# Editing a nanobody against leucine-rich repeat-containing protein 7

Target, leucine-rich repeat-containing protein 7: MTTKRKIIGRLVPCRCFRAEEEVISVLDYSHCSLQHVPKEVYSFERSLEELYLDANQIDELPKPLFGCQALRKLSVPDNDLSSLPTTIASLVNLRELDISKNGKHSTCECRA

Starting nanobody, numbered sequentially rather than by an antibody scheme: QVQLQESGGGLVQAGGSLRLSCAASGSISSNNIMGWYRQAPGKQRELLASILSSDQIYYADSVKDRFTISRDNAKNTVYLQINSLKPEDTAVYYCNSILLDYRSPSRMYWGQGTQVTVSS

Backbone model:
């Protein structure tokens, strides 16, 4: 029983999410100018299966994220990650990981 | 495409030791995370230790004083030395590899597992 749901106003945190709908399996924060993984992600640690953080300015994946053990897909391309913690291996159900375009210095060094 | 094969499990007396091996075959990226996990019957699989290609290492608190992970890159093999074994360490032990890729999605592979049984 997974309900695919984006939180309305994920860029507008002042509004209460409908708490009665407790099963959120997909969260998409792509292109949200984030500097940090939103803390609300951790409220869904038992049910979250897919997390998209594409195209933000996130520079680290914090330890609470690795408690989201239902995660099958973690997408964090085009961010500012410089390293991954070894604890990412604790995501035992993870099948897809996208960290492309992070920490990239060899990317075309030099079109300048 | 990577295939992982664990070995070195078996029956051992409490207080004993085993050395588990995980041999990887196929195309391994130079940037990867290798991990050891276990799963007892009816329980969720748990991470025990992991090692990055840079040799940065993690241990779960439950095993950090008894287990040691190491790697032989020439053989594409990761080892788990498991010492001072207790009956509660009885489980299937699995190896996992995460092949990190900064140009496309990363890939993950699991071995088939090796049984460790600790008699009291």
């Amino acid at each position: 029983m997974t309900t695919k749901r984006k939180i309305i106003g994920r860029l507008v945190p002042c509004r209460c999410f409908r708490a009665e709908e407790e099963v959120i399996s997909v969260l998409d924060y792509s292109h949200c100018s984030l500097q940090h993984v939103p803390k609300e992600v951790y409220s869904f640690e038992r049910s979250l299966e897919e997390l998209y953080l594409d195209a933000n300015q996130i520079d680290e994946l914090p330890k609470p994220l690795f408690g989201c053990q239902a995660l099958r897909k973690l997408s964090v391309p085009d961010n500012d990650l410089s390293s991954l913690p070894t604890t990412i291996a604790s995501l035992v159900n993870l099948r897809e990981l996208d960290i492309s375009k992070n920490g990239k210095h060899s990317t075309c060094e030099c079109r300048a | 495409q990577v295939q992982l094969q664990e070995s070195g499990g078996g029956l051992v007396q409490a207080g004993g030791s085993l050395r588990l091996s995980c041999a990887a075959s196929g195309s391994i990226s130079s940037n990867n995370i290798m991990g050891w996990y276990r799963q007892a019957p009816g329980k969720q699989r748990e991470l025990l230790a992991s090692i990055l290609s840079s040799d940065q290492i993690y241990y779960a608190d439950s095993v950090k004083d008894r287990f040691t992970i190491s790697r032989d890159n020439a053989k594409n093999t990761v080892y788990l030395q498991i010492n001072s074994l207790k009956p509660e360490d009885t489980a299937v032990y699995y190896c996992n590899s995460i092949l990190l890729d900064y140009r496309s999605p990363s890939r993950m592979y699991w071995g088939q597992g090796t049984q460790v049984t600790v008699s009291s």

All structures and binding outcomes here are computed predictions, not measurements.

## Design 1: S54D

Q: The binder's S54, in CDR2, has no steady contact with the target. Is swapping it for aspartate a predicted gain or a loss for binding?

A: A predicted gain, so S54D enters the parent sequence, the best design so far and the base for the next edit. D54 makes no steady contact either. Elsewhere, binder I98 now packs against target A89, while binder L52 eases off target T86. The effect may be indirect, as these contacts offer no clear explanation.

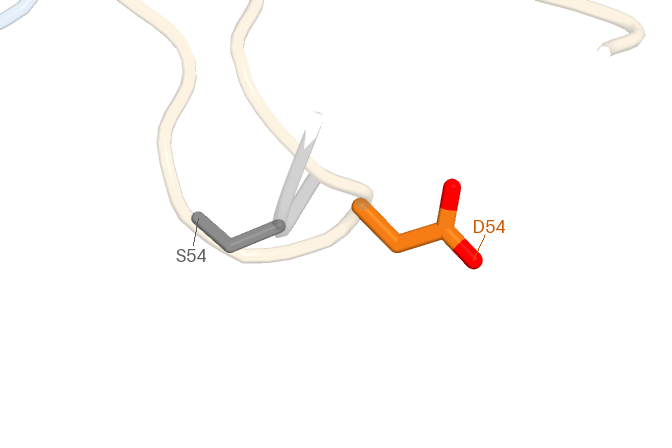
S54D, with the old binder laid onto the new pose, the old side chain gray and the new one orange; target residues, blue in close-ups, are too distant to draw here. Dashes in these pictures mark polar contacts in a single prediction; a bond that most other predictions lack is treated as absent in the text.

## Design 2: S50D

Q: The binder's S50, also in CDR2, hydrogen-bonds to the backbone of target T86. For modelled binding, is aspartate here an improvement or a regression?

A: A large regression, with no reliable placement of the binder. Aspartate probably cannot replace the serine hydroxyl as a hydrogen-bond donor, and burying its charge would be costly.

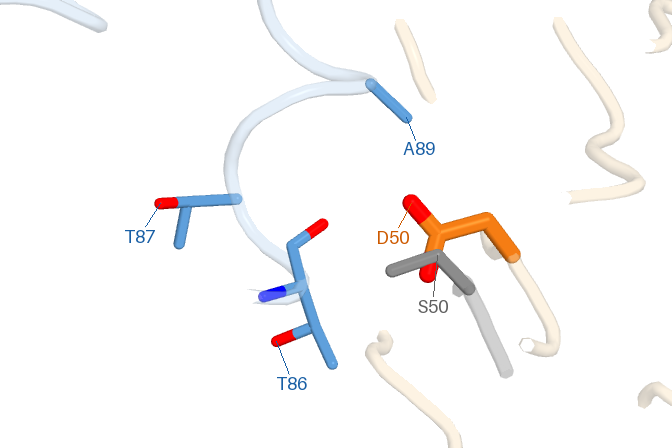
S50D beside target T86, T87 and A89.

## Design 3: R103Y

Q: In CDR3, the binder's R103 only grazes target S100. Does tyrosine here give the target a stronger predicted partner than the parent sequence?

A: No, a roughly equivalent one, and the edit is not kept. Y103 brushes the same target serine, which suggests that arginine's charge contributes little here.

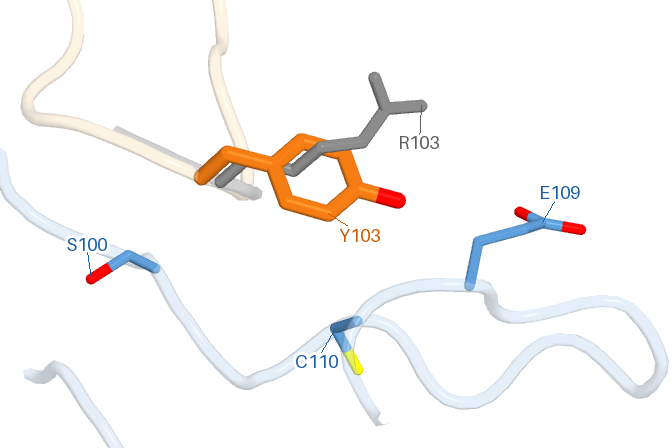
R103Y with target S100, E109 and C110.

## Design 4: S50V

Q: Valine replaces the binder's S50, the hydrogen-bond partner of the target's T86 backbone. In what direction, if any, does predicted binding move?

A: Sharply downward, and no trustworthy complex emerges. Valine is fairly small, but it is branched and has no hydroxyl, so it likely crowds the site while giving up the bond.

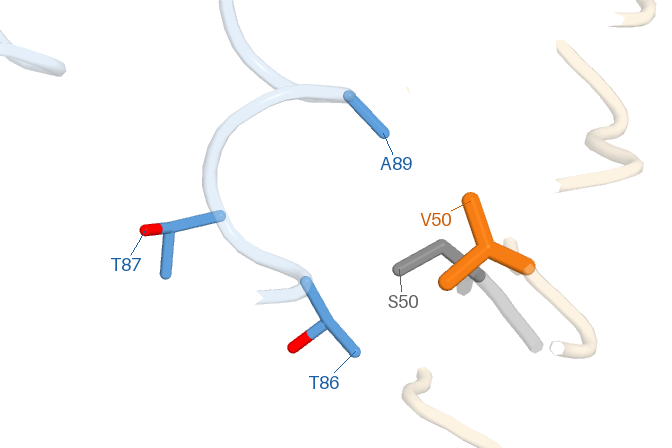
S50V near target T86, T87 and A89.

## Design 5: D101Y

Q: The binder's D101, in CDR3, lightly touches target I99 and S100. Is a change to tyrosine a gain or a loss for computed binding?

A: Seemingly a loss. Y101 keeps only a faint contact with target I99. Such marginal contacts explain little, and aspartate may matter more for the shape or charge of the loop.

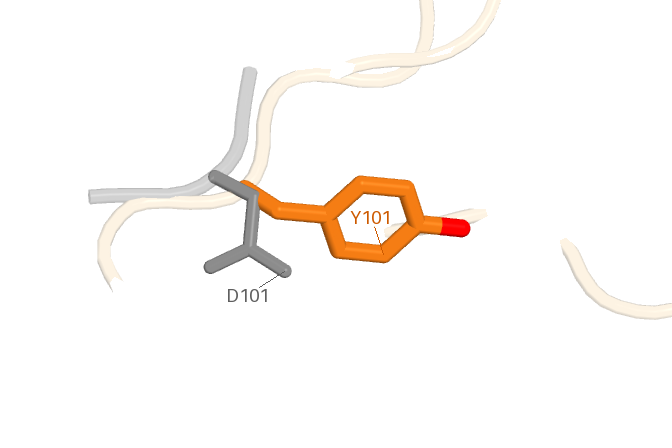
D101Y, with no target residue near enough to draw.

## Design 6: Y102P

Q: The binder's Y102, in CDR3, rests against target I99 and shares a backbone hydrogen bond with target K101. Is proline a predicted improvement or a regression?

A: A severe regression, leaving the bound arrangement uncertain. Proline removes the aromatic ring, lacks a backbone NH and restricts the chain's geometry. Any of these could undo the loop's pairing with the target.

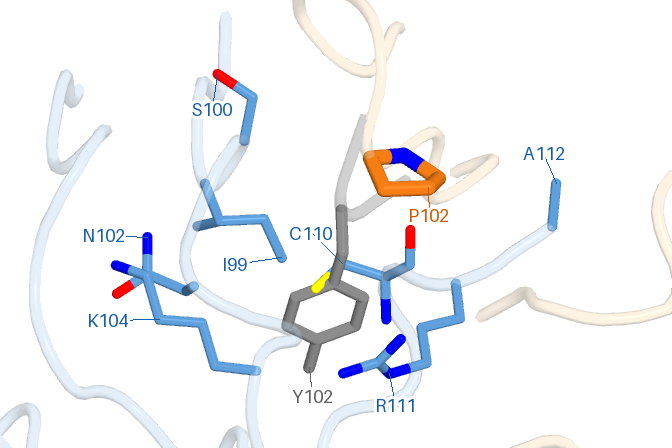
Y102P among target residues including I99, S100, N102 and K104.

## Design 7: S106I

Q: The binder's S106, in CDR3, lies against target L97, and their backbones are hydrogen-bonded. Is isoleucine expected to make the nanobody a stronger partner?

A: No, a much weaker one in the prediction, which fails to settle on a convincing complex. A backbone bond holds the chains close together, probably leaving too little room for a bulky, branched side chain.

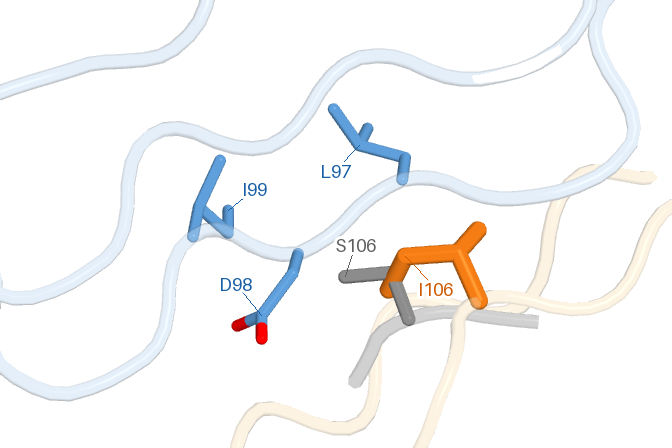
S106I beside target L97, D98 and I99.

## Design 8: S50Q

Q: Glutamine takes the place of the binder's S50, which bonds to the backbone of target T86. Which way, if at all, does modelled binding shift?

A: Far downward, with no dependable binding geometry. Glutamine can donate hydrogen bonds, but is probably too long to make this one. Together with aspartate and valine, it suggests a site that needs both serine's small size and its hydroxyl.

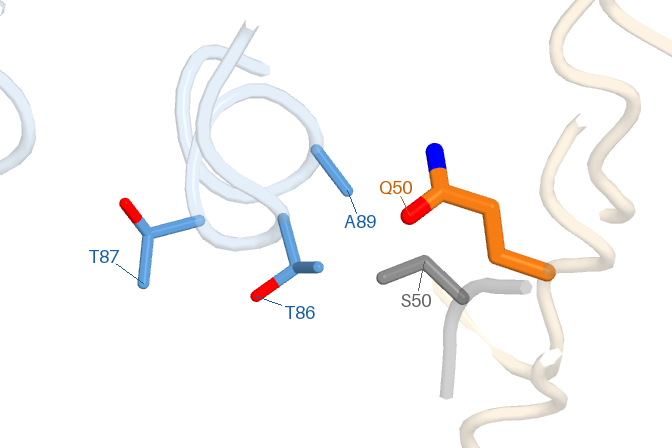
S50Q with target T86, T87 and A89.

## Design 9: R103P

Q: The binder's R103, in glancing contact with target S100, becomes proline. Is that a predicted gain or a loss?

A: A heavy loss, and the binder cannot be placed with confidence. Since tyrosine is tolerated here, the likely cause is proline's constraint on the backbone, right beside the binder's Y102.

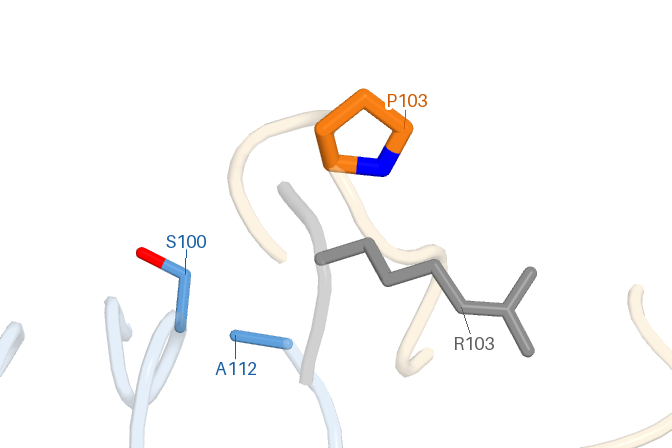
R103P near target S100 and A112.

## Design 10: D101V

Q: Valine replaces the binder's D101, which skims target I99 and S100. Does computed binding improve or regress?

A: It regresses greatly, and the model is too uncertain for contacts to be read. Like tyrosine, valine removes the charge. Its branching next to the backbone may also disfavor the turn that this loop needs.

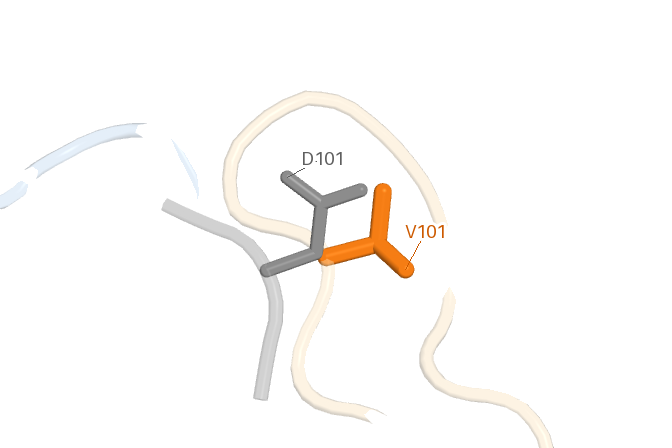
D101V, with no target residue within drawing distance.

## Design 11: S106D

Q: The binder's S106 packs and pairs backbones with target L97. Does aspartate here give the target a stronger predicted partner?

A: No, a far weaker predicted one, with no credible bound structure. Aspartate is larger than serine and would put a charge against a hydrophobic leucine, so both size and chemistry may count against it.

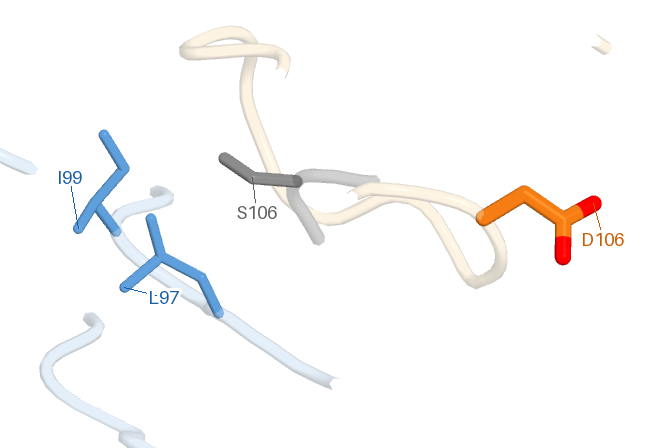
S106D, with the variant laid onto the earlier design's pose, beside target L97 and I99.

## Design 12: S106A

Q: Alanine removes the hydroxyl from the binder's S106, the backbone partner of target L97. In what direction, if any, does expected binding move?

A: Downward, though less than with isoleucine or aspartate. A106 keeps both the backbone bond and the packing with target L97, but binder L100 loses its packing against target I99. Small size seems to preserve the pairing, while serine's hydroxyl may help position the loop.

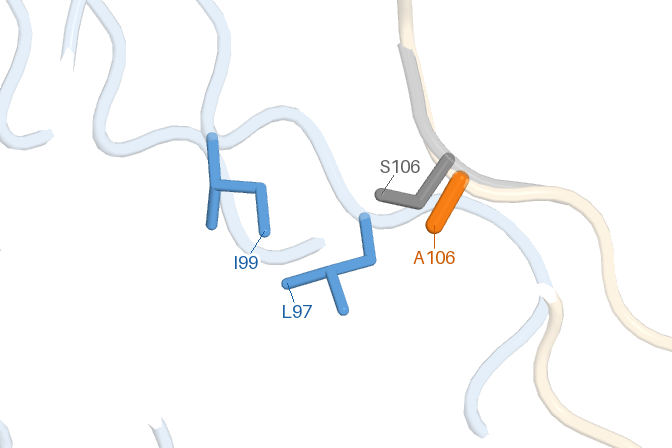
S106A next to target L97 and I99.

## Design 13: D101S

Q: The binder's D101, just within reach of target I99 and S100, becomes serine. Is this a gain or a loss for modelled binding?

A: Seemingly a loss. S101 keeps the same light contacts, while binder I98 stops packing against target A89. Aromatic, branched and small polar replacements all fall short, which suggests that aspartate's carboxylate has a role that its target contacts do not reveal.

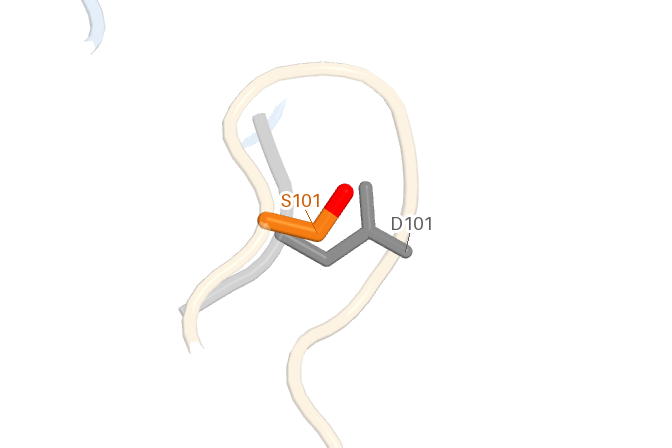
D101S, with no target residue close enough to show.

## Design 14: S104G

Q: The binder's S104, in CDR3, makes only slight contact with target S100. Is glycine a predicted improvement or a regression over the parent sequence?

A: An improvement, and S104G is carried forward with S54D. G104 grazes target D98 as well as S100, hardly enough to explain the result. Glycine allows backbone angles that other residues disfavor, so it may relieve strain in the loop.

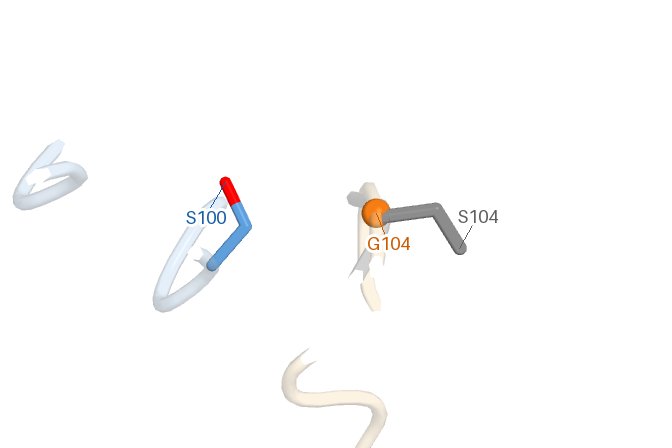
S104G beside target S100.

## Design 15: L52S

Q: In the parent sequence, the binder's L52 in CDR2 merely brushes target T86. Does serine here make a stronger predicted partner?

A: Yes, a stronger predicted partner, and L52S joins the parent sequence. S52 still touches target T86 only lightly, but binder L100 regains the packing against target L84 seen in the starting design. Trimming an underused hydrophobic side chain may let the binder settle better.

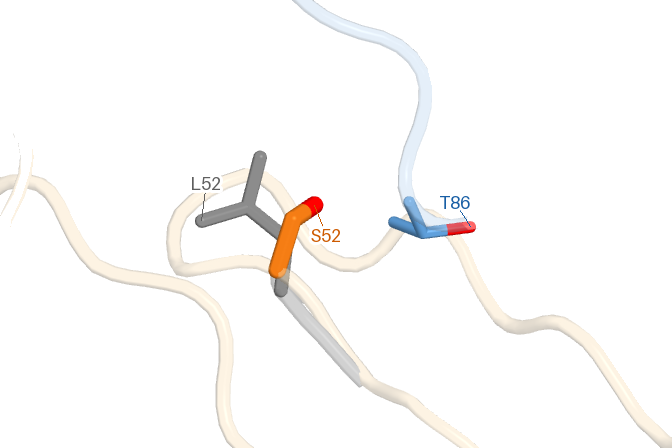
L52S next to target T86.

## Design 16: L100H

Q: The binder's L100, in CDR3, nestles against target L84 and I99. Which way, if at all, does histidine move computed binding?

A: Steeply downward, so leucine stays. H100 packs against the same residues, and binder I33 gains contact with target L84, so the contacts alone do not account for the drop. A polar, flat ring is probably a poor match for this hydrophobic patch.

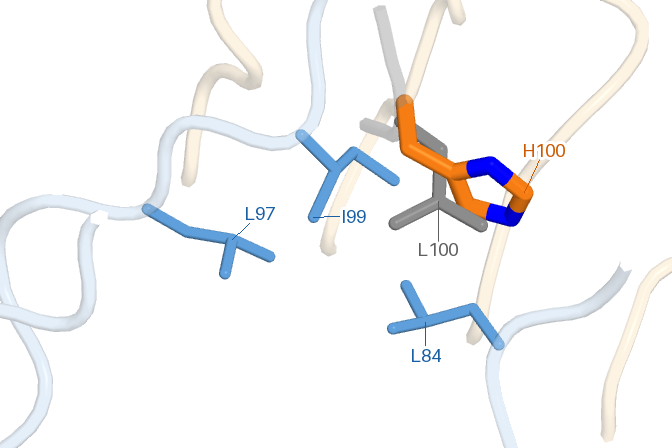
L100H among target L84, L97 and I99.

## The final design: L52S, S54D and S104G

The best sequence overall: QVQLQESGGGLVQAGGSLRLSCAASGSISSNNIMGWYRQAPGKQRELLASISSDDQIYYADSVKDRFTISRDNAKNTVYLQINSLKPEDTAVYYCNSILLDYRGPSRMYWGQGTQVTVSS

It carries L52S, S54D and S104G, and is predicted to be far better than the starting nanobody, with a confidently modelled interface.

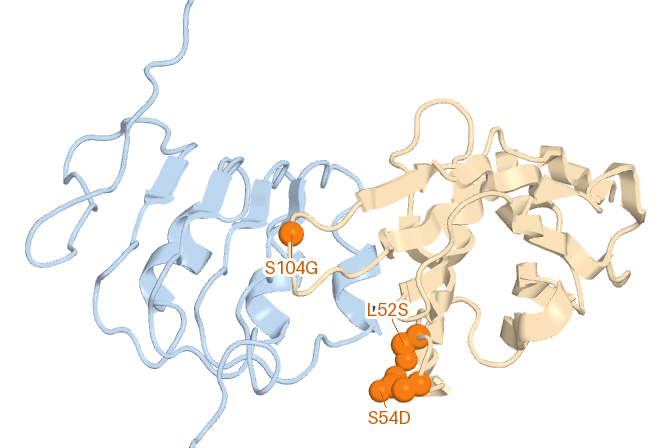
The whole final complex, with the target pale blue, the binder pale orange and the changes L52S, S54D and S104G as orange spheres.

## What this target wants from a binder

The predictions favor a binder that holds both the target's helix from T86 to S90 and its strand from E96 to D98, along with the flanking loops.

At the helix, binder S50 hydrogen-bonds to the backbone of target T86, and serine is strongly preferred over the charged, branched and longer alternatives tried. Binder Y37 bonds to the backbone of target A89 and packs against A89 and V92. Binder I33 meets target T86, binder Y58 meets target T87, and binder L47 covers target A89 and S90. These aromatic and aliphatic binder residues remain untested by edits.

Along the strand and loops, CDR3 carries the interface. The models favor hydrophobic leucine at binder position 100, against target L84 and I99, and a small residue at binder position 106, preferably serine, pairing with target L97. Binder Y102 supplies a backbone bond to target K101 and packs against target I99, N102 and H105. Binder M108, also untested, lies across target L94, R95 and E96.

The predictions argue against proline at binder positions 102 and 103, bulk or negative charge at 106, histidine at 100, and replacing the binder's D101, despite its faint contacts. They favor keeping the main contacts intact and adjusting binder positions that touch the target little or not at all, with serine at 52, aspartate at 54 and glycine at 104.